The target is a bacterial peptidase A2 domain-containing protein.

Target sequence: MKICVHDGLPFTKVLLKHRGRSVEVDRILIDSGSAGTVFDVDELAKIDLLPELNDVIRTVFGIGGTEFVVEKNIDQISLMSLELKNFPIEIGSVDYGFEMKGILGFNFLVRTKAVIDLGQLRIYSGKAGD

Starting nanobody, numbered sequentially along the chain: QVQLQESGGGLVQAGGSLRLSCAASGRTYSIFNMGWFRQAPGKEREFVATVSLYMDSTVYADFVKGRFTLSRDNAKNMVYLQMNSLKPEDTAVYYCGAARRFRLSRSESAYAYWGQGTQVTVSS

Co-folded model of the target and the binder:
Amino acid sequence: MKICVHDGLPFTKVLLKHRGRSVEVDRILIDSGSAGTVFDVDELAKIDLLPELNDVIRTVFGIGGTEFVVEKNIDQISLMSLELKNFPIEIGSVDYGFEMKGILGFNFLVRTKAVIDLGQLRIYSGKAGD
Amino acid sequence: QVQLQESGGGLVQAGGSLRLSCAASGRTYSIFNMGWFRQAPGKEREFVATVSLYMDSTVYADFVKGRFTLSRDNAKNMVYLQMNSLKPEDTAVYYCGAARRFRLSRSESAYAYWGQGTQVTVSS
Repeated sequence: MKICVHDGLPFTKVLLKHRGRSVEVDRILIDSGSAGTVFDVDELAKIDLLPELNDVIRTVFGIGGTEFVVEKNIDQISLMSLELKNFPIEIGSVDYGFEMKGILGFNFLVRTKAVIDLGQLRIYSGKAGD
Repeated sequence: QVQLQESGGGLVQAGGSLRLSCAASGRTYSIFNMGWFRQAPGKEREFVATVSLYMDSTVYADFVKGRFTLSRDNAKNMVYLQMNSLKPEDTAVYYCGAARRFRLSRSESAYAYWGQGTQVTVSS
């Protein structure tokens, strides 16, 4: 899978599936320094994955202080062969002063055994067969 | 893509009460906080109160402490500002704002959507 560099940062596309609906989301930041995987609420609305009153609320700690996010499970998230089912994602605004639609975090990268090859600007599975 | 409509303003004697309402419509799933600001003639818009739509968390400006109560009805996409013990200096246009960020803020720059305002006039 190709990594696209924008504003000096690595971006990719992911495919999201939920309840029979799907959307491909571009401008996803690859961030191994983020514990969670986050998507903008407007993109998740396209697959009817919306925050609800009784959803789990999680605290996220950052340099600017404490932030809260809504957590929901998505049926499937994939980046080519890197695929997880019933995966916890965070819903919020991803407006950090530049164009992005979400963050592909450490929880996805470690569970898919991702390899981020910065020399060739590619991301792929590090697992070779079983 | 979120519309806000205020109501409940009017003329009231000092010491009286009013209840302001703000109805949100449209893509209400995209907002996380709703709050109230006010603007008196010749003054800048100032923060009054704000509430999280998902948490039991409310913040008030110091000048309204104990006199105003902000509440919400998420099923109706409504927030309410109960204003008691009104003073002539509370006279202003009151604006409802909605924020796309989860963090509560006293800054008007944090609010992406605004209503047209409702006039509150407190007479001596």

All structures and effects on binding described here are computed estimates, untested by experiment.

## Position 30

Which way does binding move when the binder's Ser30, in CDR1, goes to Tyr? Predicted binding deteriorates. Neither version settles into a reliable pose on the target, so contacts cannot explain the difference. The starting design remains the incumbent, the best so far.

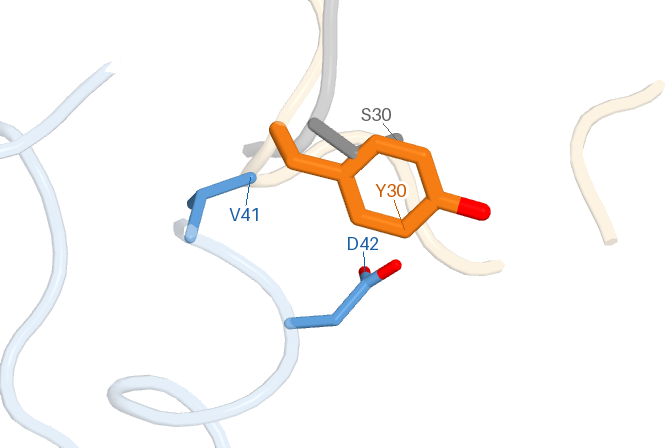
Ser30 to Tyr near target Val41 and Asp42, with the old side chain gray, the new one orange and target residues blue, as in all close-ups. In every panel, a dashed line is a polar contact in that particular model; the description keeps to bonds found in a majority of the models.

## Position 102

Is it true that Phe102 to Leu, in CDR3, favors binding? True, by prediction. A credible pose now emerges, with Leu102 against the target's strand residues Ile57, Phe68 and Val69. This greasy patch may fit a smaller, flexible side chain better than a rigid ring. The variant becomes the incumbent.

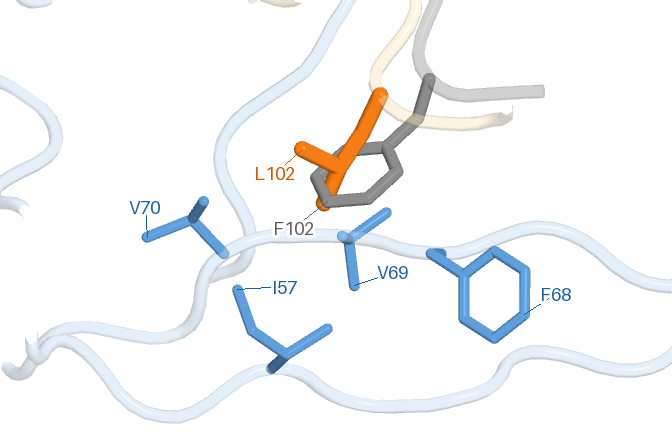
Phe102 to Leu, with target Ile57, Phe68, Val69 and Val70.

## Position 101

Would Arg101 to Ile, in CDR3, improve our hit? No, it is predicted to be a lateral change. Arginine only grazes the target's Glu67, Ser93 and Asp95, and isoleucine only Ser93, so little seems at stake in this pose. Arg101 stays.

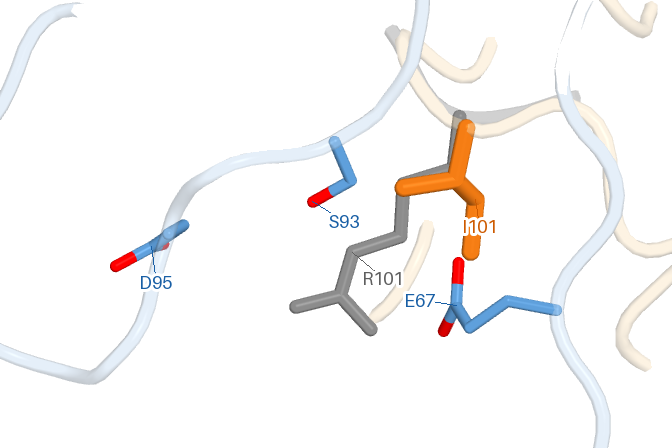
Arg101 to Ile, with target Glu67, Ser93 and Asp95.

## Position 33

Where does Asn33 to Ser, in CDR1, land relative to the incumbent? Above it in predicted binding. Neither residue holds on to the target, so the effect is probably indirect. The binder's Met55 gains packing on target Phe68 and its Arg103 a salt bridge to target Glu67, while its Leu102 leaves target Ile57. Ser33 is carried forward.

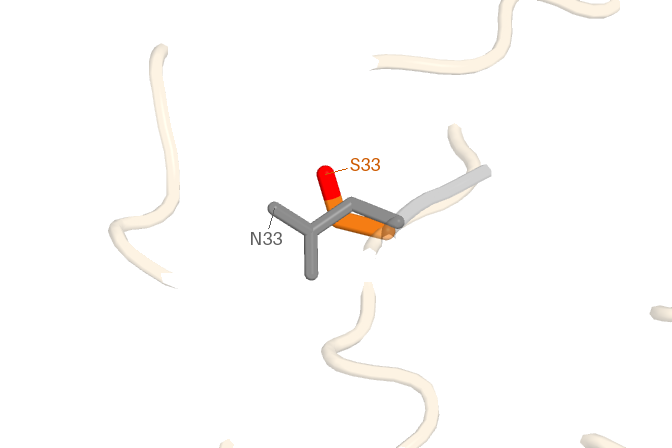
Asn33 to Ser, with no target residue close enough to draw.

## Position 54

Imagine changing only Tyr54 to Ile, in CDR2: how would affinity compare? Predicted affinity is lower. Tyrosine rests on the target's loop residues Pro51 and Glu52, whereas isoleucine merely brushes that area, presumably lacking the ring's reach and flat face. A hydrogen bond gained between binder Arg103 and target Thr66 does not compensate, and Tyr54 stays.

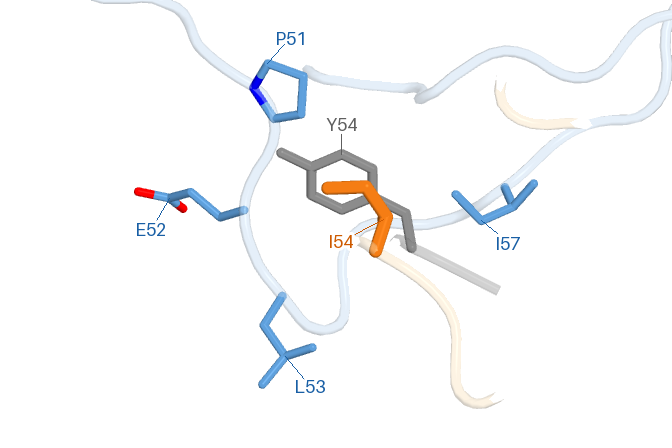
Tyr54 to Ile, with target Pro51, Glu52, Leu53 and Ile57.

## Positions 53, 54, 100 and 103

Do Leu53 to Phe and Tyr54 to Ile in CDR2, with Arg100 to His and Arg103 to His in CDR3, strengthen or weaken the complex? They greatly weaken the modeled complex, leaving no reliable pose. Arg100 had formed salt bridges with the target's Asp40 and Asp42, and Arg103 with its Glu67. Short, mostly neutral histidines are unlikely to replace these, though the blame cannot be divided among the mutations.

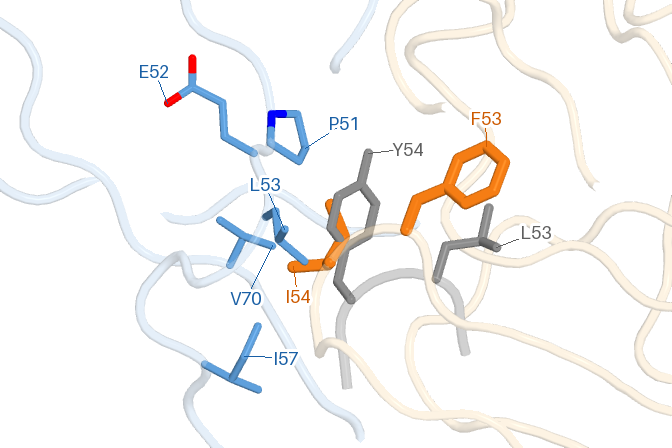
Tyr54 to Ile and Leu53 to Phe, with target Pro51, Glu52, Leu53, Ile57 and Val70.

## Positions 30, 54, 101 and 104

In which direction do Ser30 to Ala, Tyr54 to Leu, Arg101 to Ile and, also in CDR3, Leu104 to Pro take binding? Predicted binding improves. Ile101 trades the arginine's salt bridge with target Glu67, present in the incumbent's pose, for packing on target Val94 and Asp95. Leu54 keeps target Pro51 but loses Glu52, Ala30 skims the surface as serine did, and position 104 still makes no lasting contact.

Elsewhere, binder Tyr29 gains packing on target Val41 and a hydrogen bond to Asp42, and binder Phe32 reaches target Ile91. No single mutation can be credited, and all four enter the incumbent.

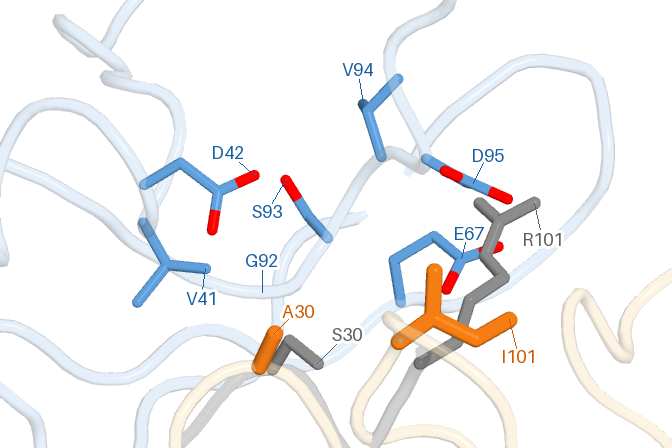
Arg101 to Ile and Ser30 to Ala, with target Val41, Asp42, Glu67 and Gly92 through Asp95.

## Positions 53, 54, 55 and 107

True or false: would Leu53 to Arg, Leu54 to Arg and Met55 to Phe in CDR2, with Ser107 to Pro in CDR3, favor binding? False; they are predicted to disfavor it sharply, and no dependable pose remains. Leu54 had covered target Pro51, and Met55 target Ile57 and Phe68. Added charge and bulk may suit this nonpolar surface poorly.

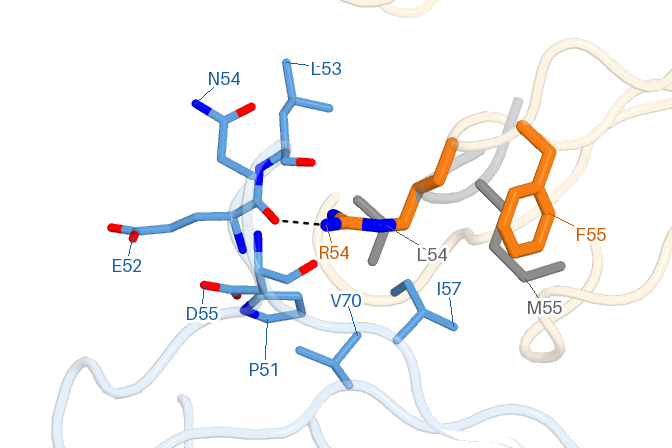
Leu54 to Arg and Met55 to Phe, with target Pro51 through Asp55, Ile57 and Val70.

## Positions 29, 32 and 53

Would adopting Tyr29 to Ser and Phe32 to Tyr in CDR1, plus Leu53 to Tyr, improve our hit? No, the prediction is a major setback, with the pose uncertain. Tyr29 had lain across the target's helical Val41, Asp42 and Ala45 and nearby Leu50, while Phe32 sat among target Val41, Pro51, Ile91 and Gly92. Removing one ring and adding a hydroxyl to the other could each disrupt this packing.

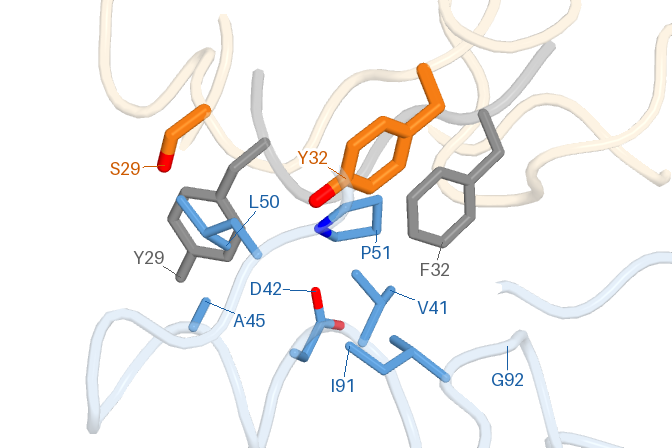
Phe32 to Tyr and Tyr29 to Ser, with target residues including Val41, Asp42, Pro51 and Ile91.

## Positions 27, 54, 100 and 103

Where does a variant with Arg27 to Lys in CDR1, Leu54 to Val, Arg100 to Gly and Arg103 to Lys land? Far below the incumbent in predicted binding, without a convincing pose. Arg27 had paired with target Asp42, Arg100 with target Asp40, Asp42 and Asp95, and Arg103 with target Glu67. Glycine removes the side chain, and lysine keeps the charge without arginine's broad hydrogen-bonding head. Either loss, or the shorter Val54, could contribute.

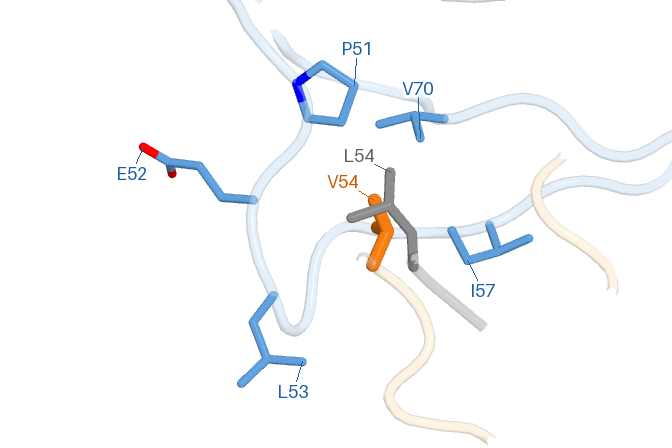
Leu54 to Val, with target Pro51, Glu52, Leu53, Ile57 and Val70.

## Position 53

Suppose the binder differs from the incumbent only by Leu53 to Ile: how does affinity compare? Predicted affinity is roughly unchanged. Neither of these similar side chains engages the target consistently, which fits a neutral result. The binder keeps its leucine.

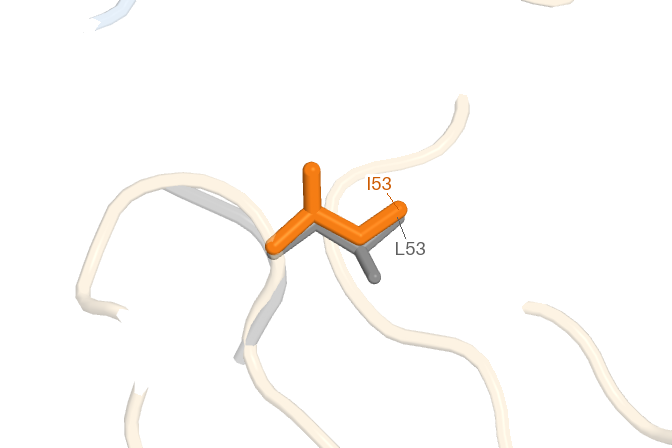
Leu53 to Ile, with no target residue close enough to draw.

## Positions 32, 54 and 55

Do Phe32 to Val, Leu54 to Ser and Met55 to Phe strengthen or weaken the complex? They are predicted to weaken it severely, and the pose becomes unreliable. Phe32 and Leu54 had both pressed on target Pro51, so shrinking them probably strips its nonpolar cover. A ring at 55 may also fit poorly against target Ile57 and Phe68.

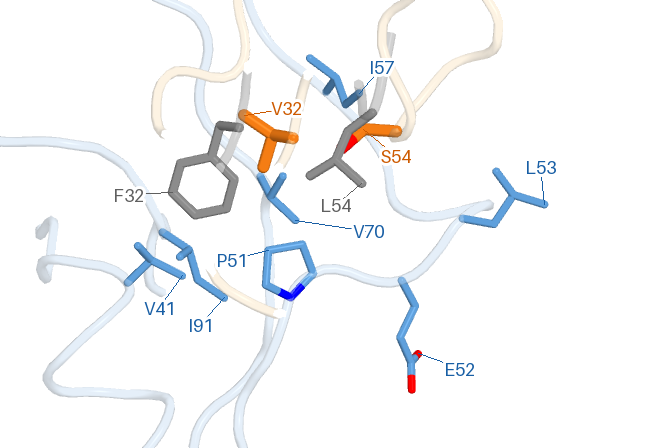
Phe32 to Val and Leu54 to Ser, with target residues including Val41, Pro51 and Ile91.

## Positions 30, 32 and 100

How does binding shift with Ala30 to Asp, Phe32 to Met and Arg100 to Lys? Predicted binding deteriorates steeply, with no trustworthy pose. Ala30 had been close to target Asp42, which could repel an aspartate. Methionine lacks Phe32's flat face, and lysine may be unable to span the target aspartates as Arg100 does. These possibilities cannot be separated here.

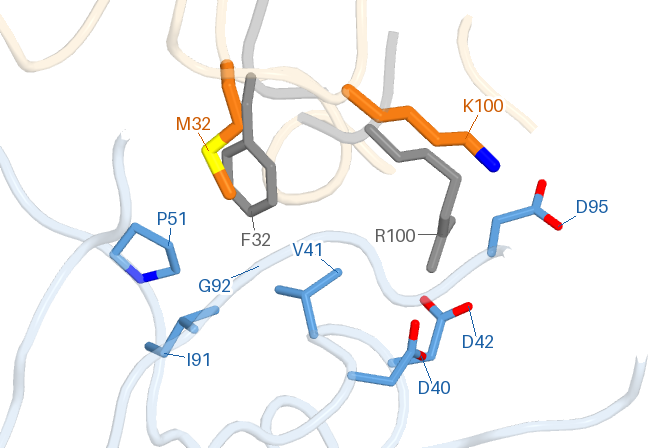
Phe32 to Met and Arg100 to Lys, with target residues including Asp40, Asp42, Ile91 and Asp95.

## Position 55

Is it true that Met55 to Val favors binding? False; the prediction is much poorer binding. Methionine touches the target's Ile57 and Phe68, but valine reaches only Ile57. Binder Leu102 also slips off target Val70 and Gly92, and binder Tyr29 loses packing on target Asp42. Methionine's long reach to the target's Phe68 seems to steady the wider interface.

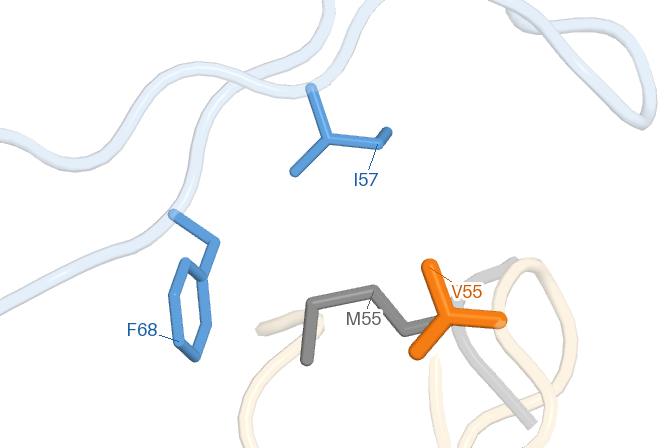
Met55 to Val, with target Ile57 and Phe68.

## Position 29

Would Tyr29 to Ala improve our hit? No, it is a large predicted setback, and the model no longer places the binder reliably. A methyl group can replace neither the ring's packing on the target helix nor the hydrogen bond to target Asp42. This lone mutation points to Tyr29 as an anchor.

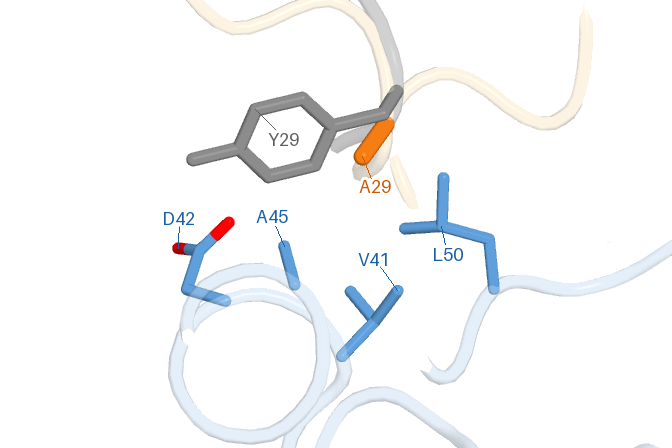
Tyr29 to Ala, with target Val41, Asp42, Ala45 and Leu50.

## Positions 32, 53, 54 and 102

Where do Phe32 to Ser, Leu53 to Phe, Leu54 to Tyr and Leu102 to Ile together land? Far below the incumbent in modeled binding. Tyr54 covers more of the target than leucine did, and Phe53 grazes it, but Ser32 loses all of the ring's packing. Ile102 lies on target Phe68 and Val69, giving up Ile57, Val70 and a backbone hydrogen bond with Gly92. Binder Arg100 also parts from target Asp40 and Asp42. These losses apparently outweigh the gains.

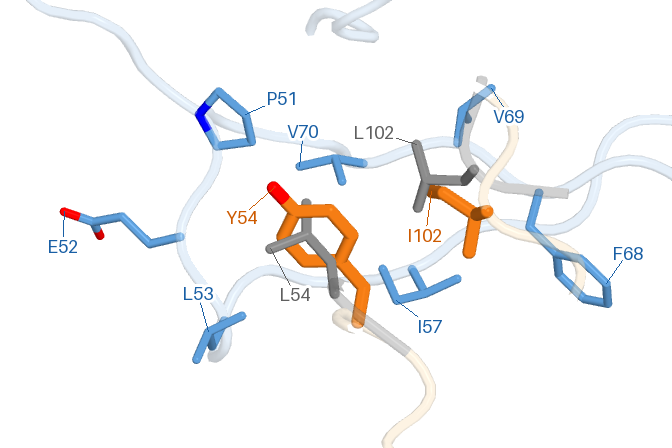
Leu102 to Ile and Leu54 to Tyr, with target residues including Pro51, Ile57, Phe68 and Val70.

## Position 101 revisited

Picture the incumbent with just Ile101 to His: how would affinity compare? Predicted affinity is much lower. Isoleucine nestles against target Val94 and Asp95, whereas histidine only brushes target Glu67 and Ser93. Binder Phe32 loses target Val41 and Ile91, and binder Arg100 its bridge to target Asp42. Histidine seems to offer neither isoleucine's packing nor the salt bridge that arginine could make.

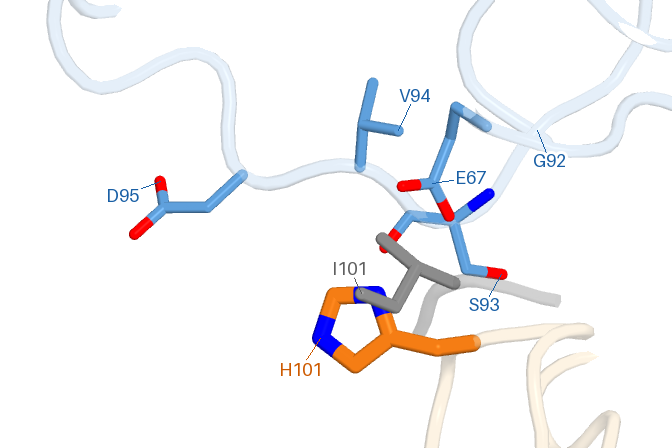
Ile101 to His, with target Glu67 and Gly92 through Asp95.

## Positions 53, 54 and 107

Do Leu53 to Ile, Leu54 to Tyr and Ser107 to Pro strengthen or weaken the complex? They strengthen it in the model. Where leucine covered only target Pro51, Tyr54 adds target Glu52, Leu53 and Val70. The binder's framework Asn74 also meets target Leu53, though binder Met55 lets go of target Ile57. Ile53 hardly touches the target, and position 107 still has no steady contact. The broader ring is a plausible contributor, but it is not tested alone here. All three mutations are kept.

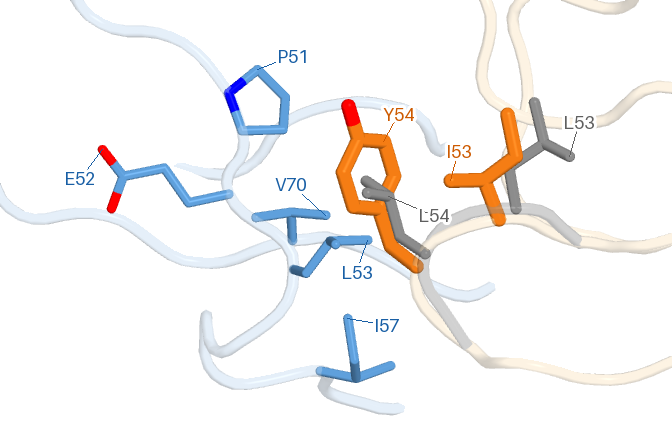
Leu54 to Tyr and Leu53 to Ile, with target Pro51, Glu52, Leu53, Ile57 and Val70.

## What the target wants

This last variant is the best overall, with a confidently modeled interface and far better predicted binding than the start.

Final sequence: QVQLQESGGGLVQAGGSLRLSCAASGRTYAIFSMGWFRQAPGKEREFVATVSIYMDSTVYADFVKGRFTLSRDNAKNMVYLQMNSLKPEDTAVYYCGAARILRPSRPESAYAYWGQGTQVTVSS

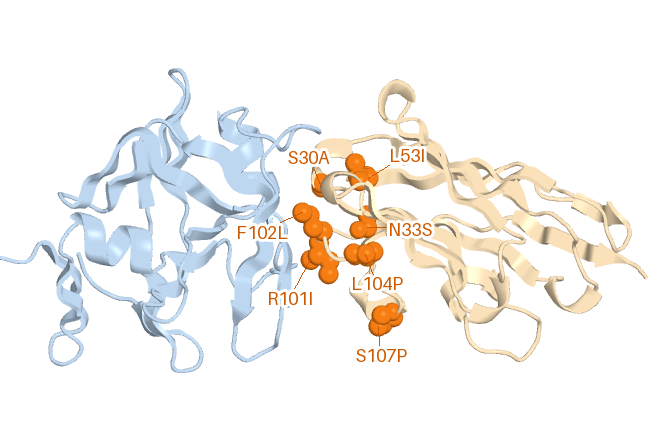
The final complex, with the target pale blue, the binder pale orange and side chains that differ from the start as orange spheres.

The predictions favor aromatic rings at three binder positions: Tyr29 on the target helix, hydrogen-bonded to Asp42; Phe32 among target Val41, Pro51 and Ile91; and Tyr54 over the target loop from Pro51 to Leu53, where leucine is also tolerated. They favor aliphatic side chains of the right shape beside these: Met55 reaching target Phe68, Ile101 on target Val94 and Asp95, and Leu102 on the target's hydrophobic strands, its backbone bonded to Gly92. Arginines complete the interface, with Arg100 meeting target Asp40, Asp42 and Asp95, and Arg103 meeting target Glu67.

The single mutations argue against Ala at 29, Asn at 33, Ile at 54, Val at 55, His at 101 and Phe at 102. Replacing Phe32, Arg100 or Arg103 also looks risky, although those changes come only in combinations.